The starting design was a 68-residue helical minibinder set against a bacterial protein tyrosine phosphatase.

Target sequence: MNIIFVCYGNICRSTMAEFMMKHYVKKRGLEELYHIESAGTSRENLGDDTYYRAQQTLREHNIPYQKRRARQINQQDYEFFDYILCMDDNNLYTLKYMFNGDSFKKCHKIMSFSGSADDVADPWYTRNFEKTFEDLELGINAFLDKMEESGAHKN

Starting binder sequence: DELEEMLREFDEILDLLREHPGFPEFVRLFRRAYRAFQGGNYREARRIFRQFARRIREFRKALREEAQ

Here is the predicted structure of the unmutated complex.
Amino acid sequence: MNIIFVCYGNICRSTMAEFMMKHYVKKRGLEELYHIESAGTSRENLGDDTYYRAQQTLREHNIPYQKRRARQINQQDYEFFDYILCMDDNNLYTLKYMFNGDSFKKCHKIMSFSGSADDVADPWYTRNFEKTFEDLELGINAFLDKMEESGAHKN
Amino acid sequence: DELEEMLREFDEILDLLREHPGFPEFVRLFRRAYRAFQGGNYREARRIFRQFARRIREFRKALREEAQ
């Protein structure tokens, strides 16, 4: 199953989600079933590594992470990934614009899998990276639980 | 280096400014400085950090005057 996390800049929320989900699938014994990446809707931070406070939060929660470079999502990504998991309504609107209305219905807010219409708020403005972590943890695990309920993890 | 330390210091100051009426503008200034720093435009990053520092000094002066 091919998963890409998306936020605006690909330096905070989507990068944290990528590393967190990689860790959670490994802990569940599902690592071989998932291909996980992240990208941004914009080119604003192109080539930048994960923001240092996002890295700090991952370390505090014992989530492994690596150097990587921010990139913008493109049409090839839309065709390749099964799920495009974004953070907020602005991301979702932009993705639908970029991909001709998302006719294959690949784009979802990550919190929607927990039954919530809420955004994962931008920690640039909230200054609360712990809350961002908690929201992502809830949404990612809800996603994985739904995939298990649907039989996607059978092998 | 000096700019990297300033970036960390101002990030911490932003955490303290969440209730300041100008908080969104402080966030925008910091975001511009961060992008300039990451893009290697150190002259621009330094200029914006100086603007940020001036705004902080004005805020702290206003708080002291209200407390008296």

All structures and outcomes described here were model predictions, not experimental findings.

The binder's first helix lay against target Y51, Y52, R53 and R127, with binder D11 and D15 pairing with the two arginines. Its second helix placed F23, V27, F30 and Y34 along the aromatic surface of target Y125, W124 and Y51. On the same helix, R31 and R35 formed salt bridges with E44 in an acidic target loop, and Q38 rested on target D48. All mutations below were in the binder.

## Candidate 1

The mutations were R to L at position 8, F to E at position 23 and Q to M at position 38. R8 had touched target Y52, F23 target Y125 and R127, and Q38 target D48. Given these changes, the model expected weaker binding than for the starting design. No reliable pose emerged, although putting a charge at the hydrophobic position 23 was a plausible cost.

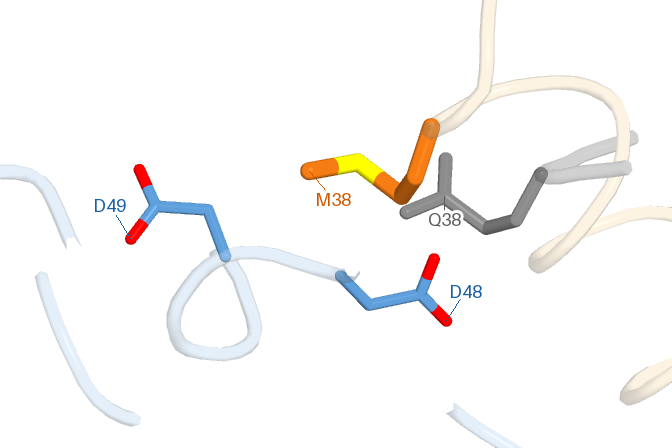
Q to M at position 38 near target D48 and D49, with the old side chain gray, the new one orange and target residues blue. Dashes in these pictures mark polar contacts in a single prediction; the text follows the consensus of the predictions, so the two can differ.

## Candidate 2

L to W at position 7 accompanied D to I at position 11. L7 had rested on target Y52, while D11 had hydrogen-bonded to target Y51 and Y52 and paired with R53 and R127. On evaluation, the pair hurt predicted binding. The binder's placement was uncertain, but isoleucine could supply none of the aspartate's polar side-chain interactions.

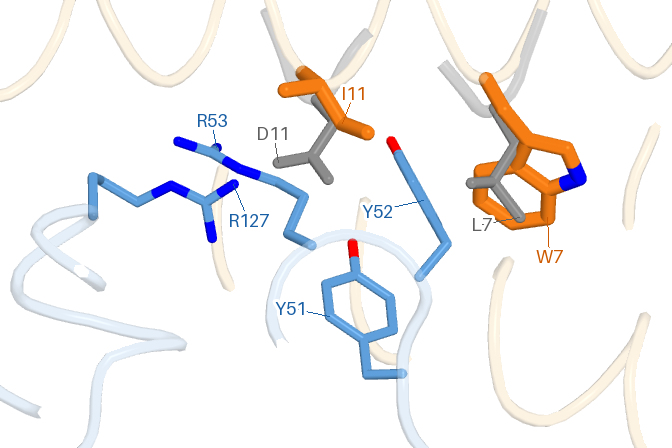
D to I at position 11 and L to W at position 7, overlaid on the earlier pose, with target Y51, Y52, R53 and R127.

## Candidate 3

L to T at position 14 and R to A at position 31 shortened two side chains. L14 had touched target R127, and R31 target E44 and W124. Together the mutations weakened modelled binding. The complex was not confidently modelled, though losing the salt bridge and some packing may have contributed.

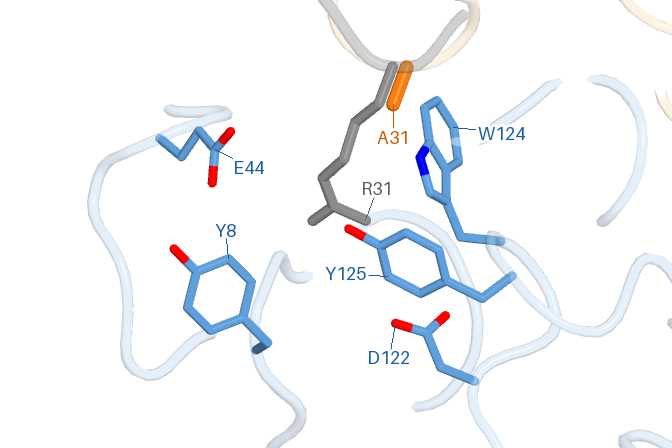
R to A at position 31 near target E44, W124 and Y125.

## Candidate 4

This candidate combined V to E at position 27 with R to M at position 28. V27 had lain against target Y125, which R28 only grazed. Predicted binding was worse than that of the running best. No dependable structure resulted, but a carboxylate may have suited the aromatic surface less than valine did.

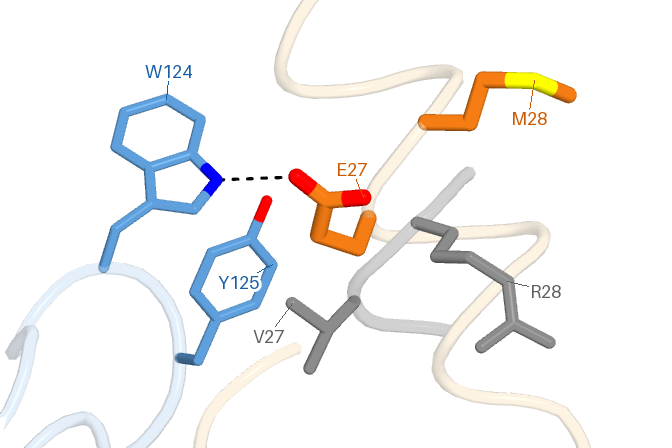
V to E at position 27 and R to M at position 28 beside target W124 and Y125.

## Candidate 5

The mutations were D to E at position 11, F to R at position 23 and F to P at position 30. D11 had engaged target Y51, Y52, R53 and R127, F23 target Y125 and R127, and F30 target W124. Per the model, binding moved downward, and the starting design remained the running best. The pose was unresolved; proline may have disrupted the second helix.

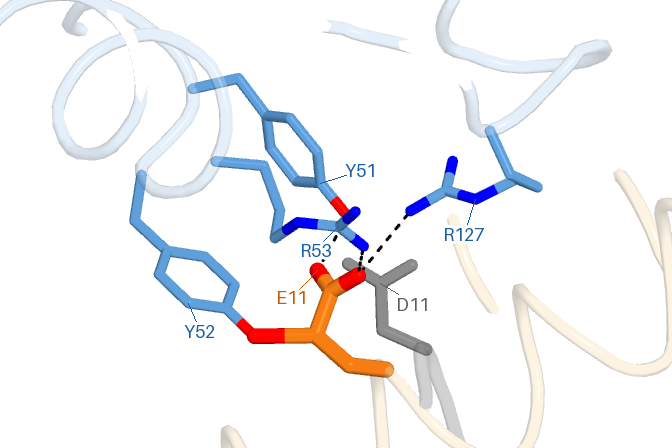
D to E at position 11 among target Y51, Y52, R53 and R127.

## Candidate 6

L to I at position 7 was paired with G to R at position 39, in the second helix. L7 had touched target Y52, whereas G39 had no consistent partner. The variant was predicted to bind more strongly and became the running best.

I7 stayed on target Y52, and R39 formed a salt bridge with target D48 and a hydrogen bond to the backbone of target E44. Binder V27 reached target W124, F30 reached target Y51, and Y34 exchanged its contact with target W124 for a hydrogen bond to the Y52 backbone. Binder Q38 left target D48. Fuller engagement of the acidic loop was a likely benefit, although neither mutation was tested alone.

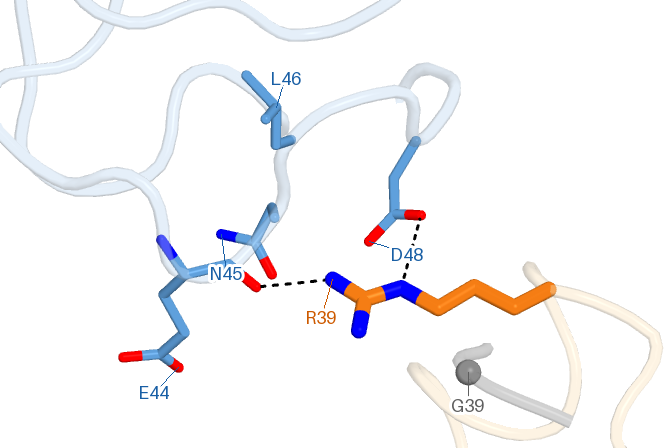
G to R at position 39 beside target E44, N45, L46 and D48.

## Candidate 7

The sole mutation, F to L at position 23, replaced a ring lying against target Y125 and R127. Given this change, the model expected improved binding, and L23 was carried forward. Leucine kept both contacts, while binder P24 reached target Y125 and binder R18 hydrogen-bonded to the backbone of target R127. The smaller hydrophobic side chain may have let its neighbours settle closer.

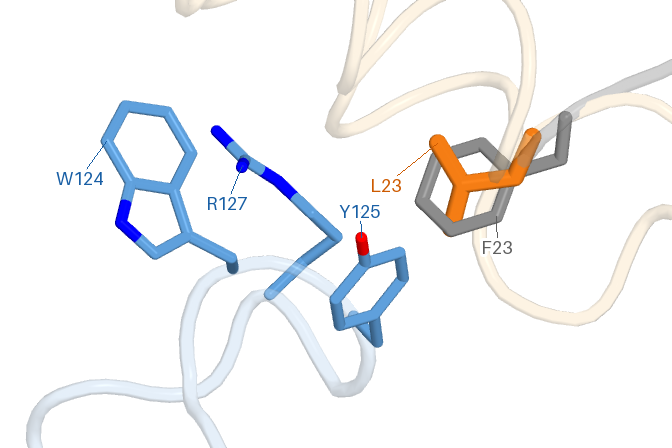
F to L at position 23 beside target W124, Y125 and R127.

## Candidate 8

E to A at position 4 altered a first-helix residue with no stable target contact. On evaluation, it neither clearly helped nor hurt predicted binding, and it was not retained. Alanine also found no partner, suggesting that the position lay outside the interface.

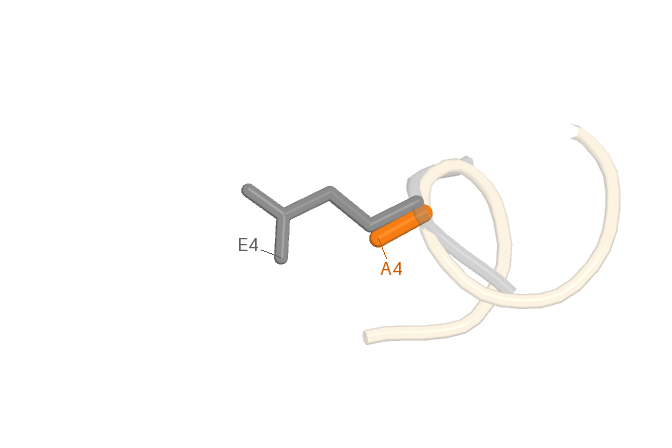
E to A at position 4, with no target residue near enough to draw.

## Candidate 9

I to K at position 7 came with R to L at position 35. I7 had touched target Y52, and R35 had paired with target E44 and touched N45. The mutations greatly weakened computed binding. K7 made no lasting contact, and L35 rested on target D48 with no charge to complement it. Binder D11 lost its hydrogen bond to target Y52, and both the R18 hydrogen bond and the L23 contact with target R127 disappeared, suggesting a broadly loosened interface.

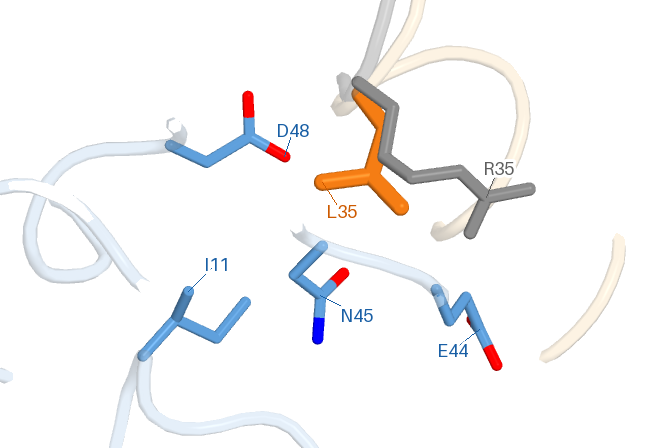
R to L at position 35 near target E44, N45 and D48.

## Candidate 10

The mutations were P to L at position 24 and Y to L at position 34. P24 had touched target Y125, while Y34 had lain against target Y51 and Y52 and hydrogen-bonded to the latter's backbone. Predicted binding was far worse than that of the running best. No trustworthy pose was obtained, but removing the tyrosine's ring and hydroxyl was a possible cause.

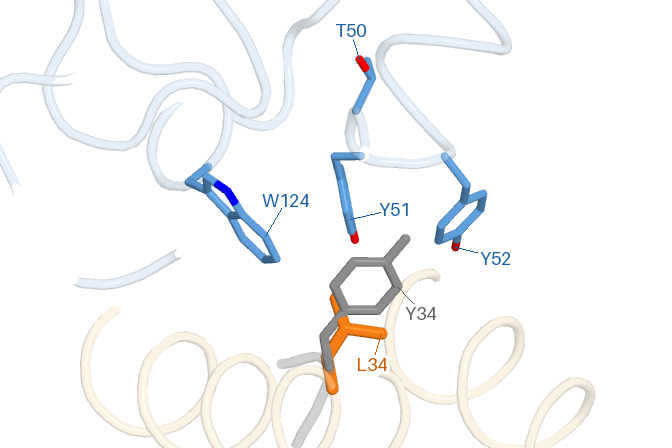
Y to L at position 34 near target Y51, Y52 and W124.

## Candidate 11

This candidate carried R to E at position 28, R to K at position 31 and A to L at position 53. R28 had brushed target Y125, R31 had engaged target E44 and W124, and binder A53, in the third helix, had no steady partner. Per the model, binding moved sharply downward. Without a reliable pose, contacts could not explain the loss.

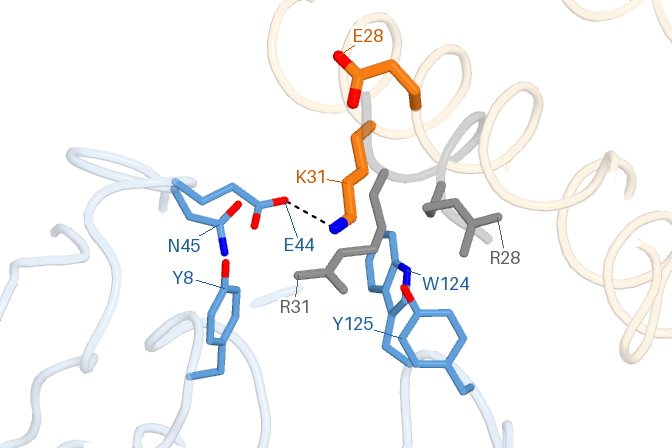
R to K at position 31 and R to E at position 28 near target E44, W124 and Y125.

## Candidate 12

L to R at position 23 and P to D at position 24 accompanied R to K at position 31. L23 had touched target Y125 and R127, P24 target Y125, and R31 target E44 and W124. The variant was predicted to bind much less strongly.

D24 and K31 preserved their predecessors' contacts, and binder Y34 regained target W124. R23 hydrogen-bonded to the backbone of target Y125 but lost leucine's packing, and binder R18 lost its hydrogen bond to target R127. A positive charge in place of a hydrophobic group beside that target arginine may have been the main cost.

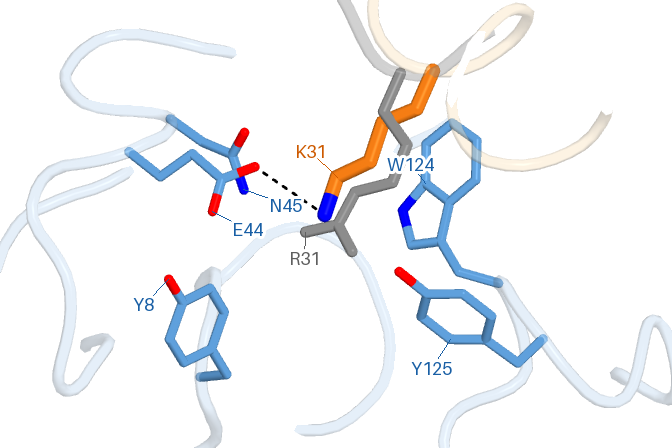
R to K at position 31 near target E44, W124 and Y125.

## Candidate 13

The mutations were D to S at position 1, D to P at position 15 and R to Q at position 39. D1 had no regular contact, D15 had paired with target R53 and R127, and R39 with target D48. Given these changes, the model expected greatly diminished binding. The arrangement was uncertain, though lost salt bridges and a proline in the first helix were both plausible causes.

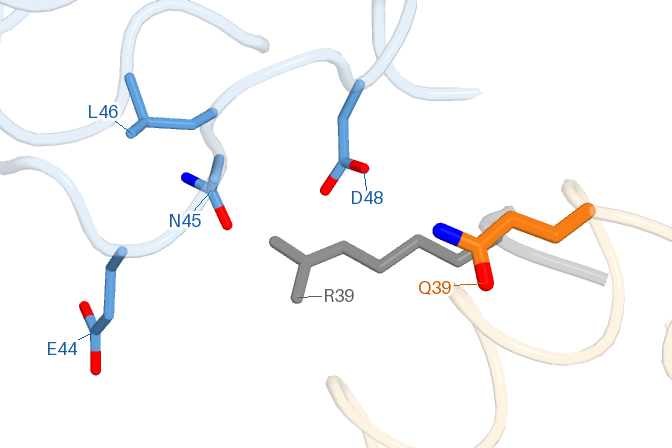
R to Q at position 39 beside target E44, N45, L46 and D48.

## Candidate 14

L to Y at position 23 was combined with R to K at position 39. L23 had touched target Y125 and R127, and R39 target D48 and the E44 backbone. On evaluation, the pair severely hurt predicted binding. The binder could not be placed with confidence. Tyrosine may have been too bulky, or lysine unable to reproduce arginine's hydrogen bonding.

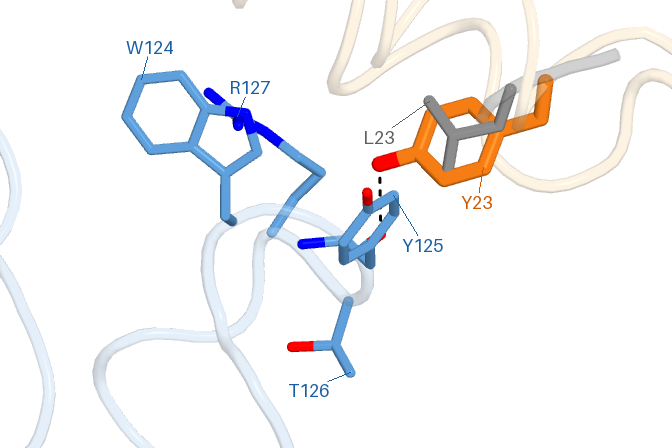
L to Y at position 23 beside target W124, Y125, T126 and R127.

## Candidate 15

D to L at position 15 and R to Y at position 31 replaced two charged residues. D15 had paired with target R53 and R127, and R31 with target E44 while touching W124. The mutations markedly weakened modelled binding. No credible pose remained, perhaps because both contacting helices had lost salt bridges.

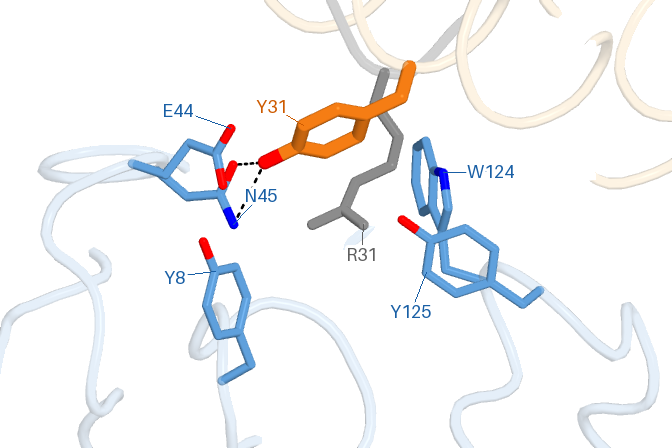
R to Y at position 31 near target E44, W124 and Y125.

## Candidate 16

The mutations were L to E at position 16, R to K at position 31 and Q to E at position 51. R31 had engaged target E44 and W124, while binder L16 and Q51, in the first and third helices, had no persistent target contact. Predicted binding was better than that of the running best, and all three were carried forward.

K31 kept both partners, neither glutamate engaged the target, and binder Y34 stopped packing against target Y52. These contacts did not explain the gain. The result did suggest that K31 alone had not caused the losses in candidates 11 and 12.

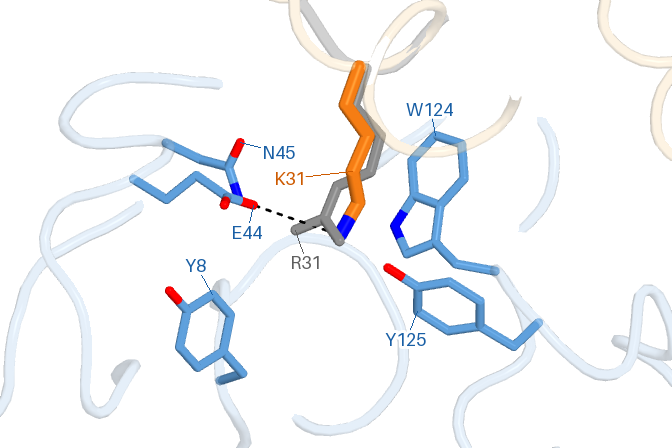
R to K at position 31 near target E44, W124 and Y125.

## Candidate 17

This candidate combined D to Q at position 11, L to E at position 23 and R to D at position 35. D11 had paired with target R53 and R127, L23 had touched target Y125 and R127, and R35 had paired with target E44. Per the model, binding moved steeply downward. The pose was doubtful, but lost salt bridges and an aspartate facing the acidic loop may have contributed.

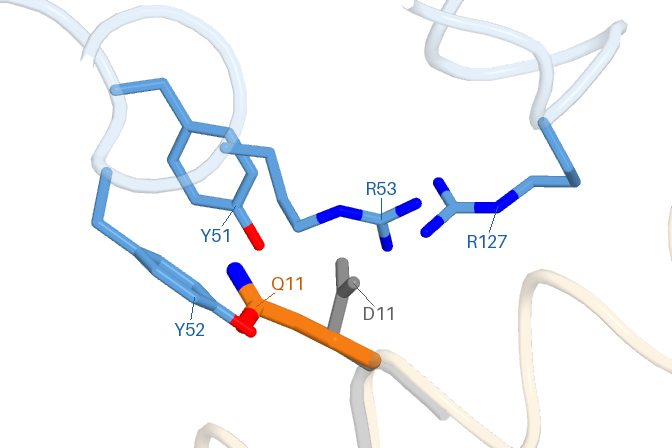
D to Q at position 11, overlaid on the earlier pose, with target Y51, Y52, R53 and R127.

## Candidate 18

The mutations were L to R at position 14, D to E at position 15 and K to E at position 31. L14 had touched target R127, D15 target R53 and R127, and K31 target E44 and W124. The variant was predicted to bind far less strongly. No firm structure emerged, although R14 could have repelled target R127, and E31 target E44.

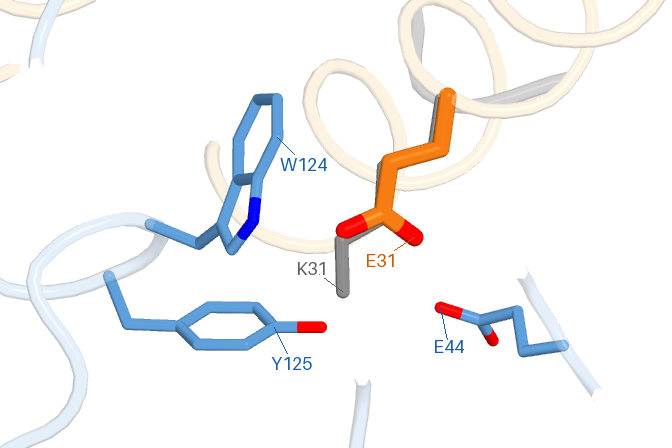
K to E at position 31, overlaid on the earlier pose, with target E44, W124 and Y125.

## Candidate 19

D to M at position 11 accompanied V to I at position 27 and R to Y at position 35. D11 had made polar contacts with target Y51, Y52, R53 and R127, V27 had touched target W124 and Y125, and R35 had paired with target E44. Given these changes, the model expected much weaker binding.

M11 only packed against target Y52 and R53, and I27 kept valine's partners. Y35 touched target I11 and D48 and hydrogen-bonded to the backbones of target D49 and Y51. Binder I7, L23 and R39 lost interactions with target Y52, R127 and L46, respectively. The new contacts apparently could not offset these losses and the missing salt bridges.

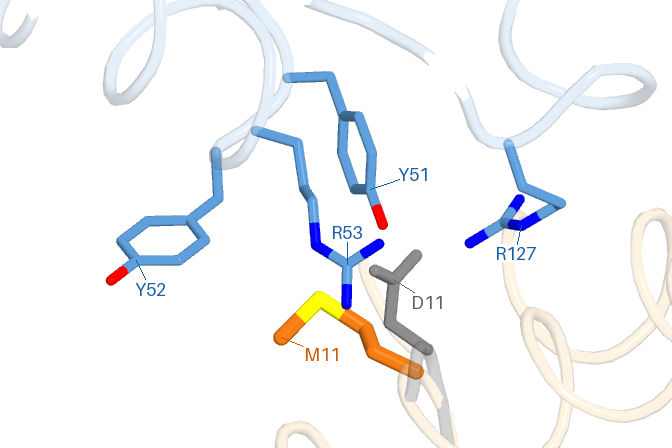
D to M at position 11 among target Y51, Y52, R53 and R127.

## The final design and the target's preferences

Candidate 16 was the overall best, with a confidently modelled interface and far better predicted binding than the starting design. It had acquired I7, E16, L23, K31, R39 and E51.

Final binder sequence: DELEEMIREFDEILDELREHPGLPEFVRLFKRAYRAFQRGNYREARRIFREFARRIREFRKALREEAQ

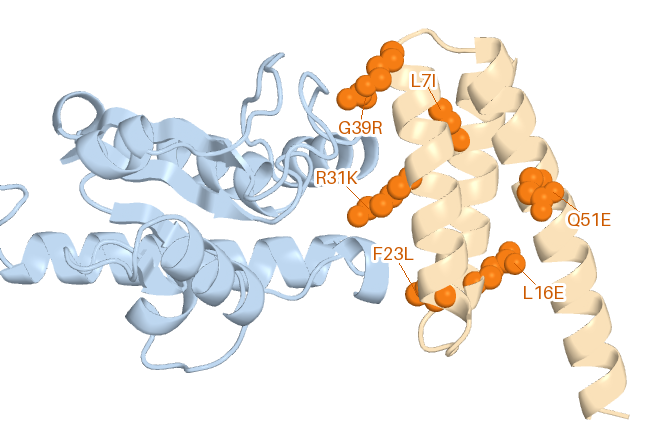
The final complex, with the target pale blue, the binder pale orange and side chains that differ from the start as orange spheres.

The predictions favored a binder that matched both of the target's charged patches. Binder D11 and D15 paired with target R53 and R127, and D11 also hydrogen-bonded to target Y51 and Y52. At the acidic loop, lysine or arginine at position 31 and arginine at position 35 paired with target E44. Binder R39 paired with target D48 and hydrogen-bonded to the loop backbone, at L46 in the final model.

For packing, the predictions favored aliphatic side chains at binder positions 7, 14, 23 and 27, with F30 and Y34 against the target's aromatic residues. Leucine in place of phenylalanine at position 23 was the only gain isolated by a single mutation, so the other preferences were inferences from combined changes. The model disfavored combinations that removed or reversed paired charges, put charges on hydrophobic contacts, restored an aromatic ring at position 23 or introduced proline into the contacting helices.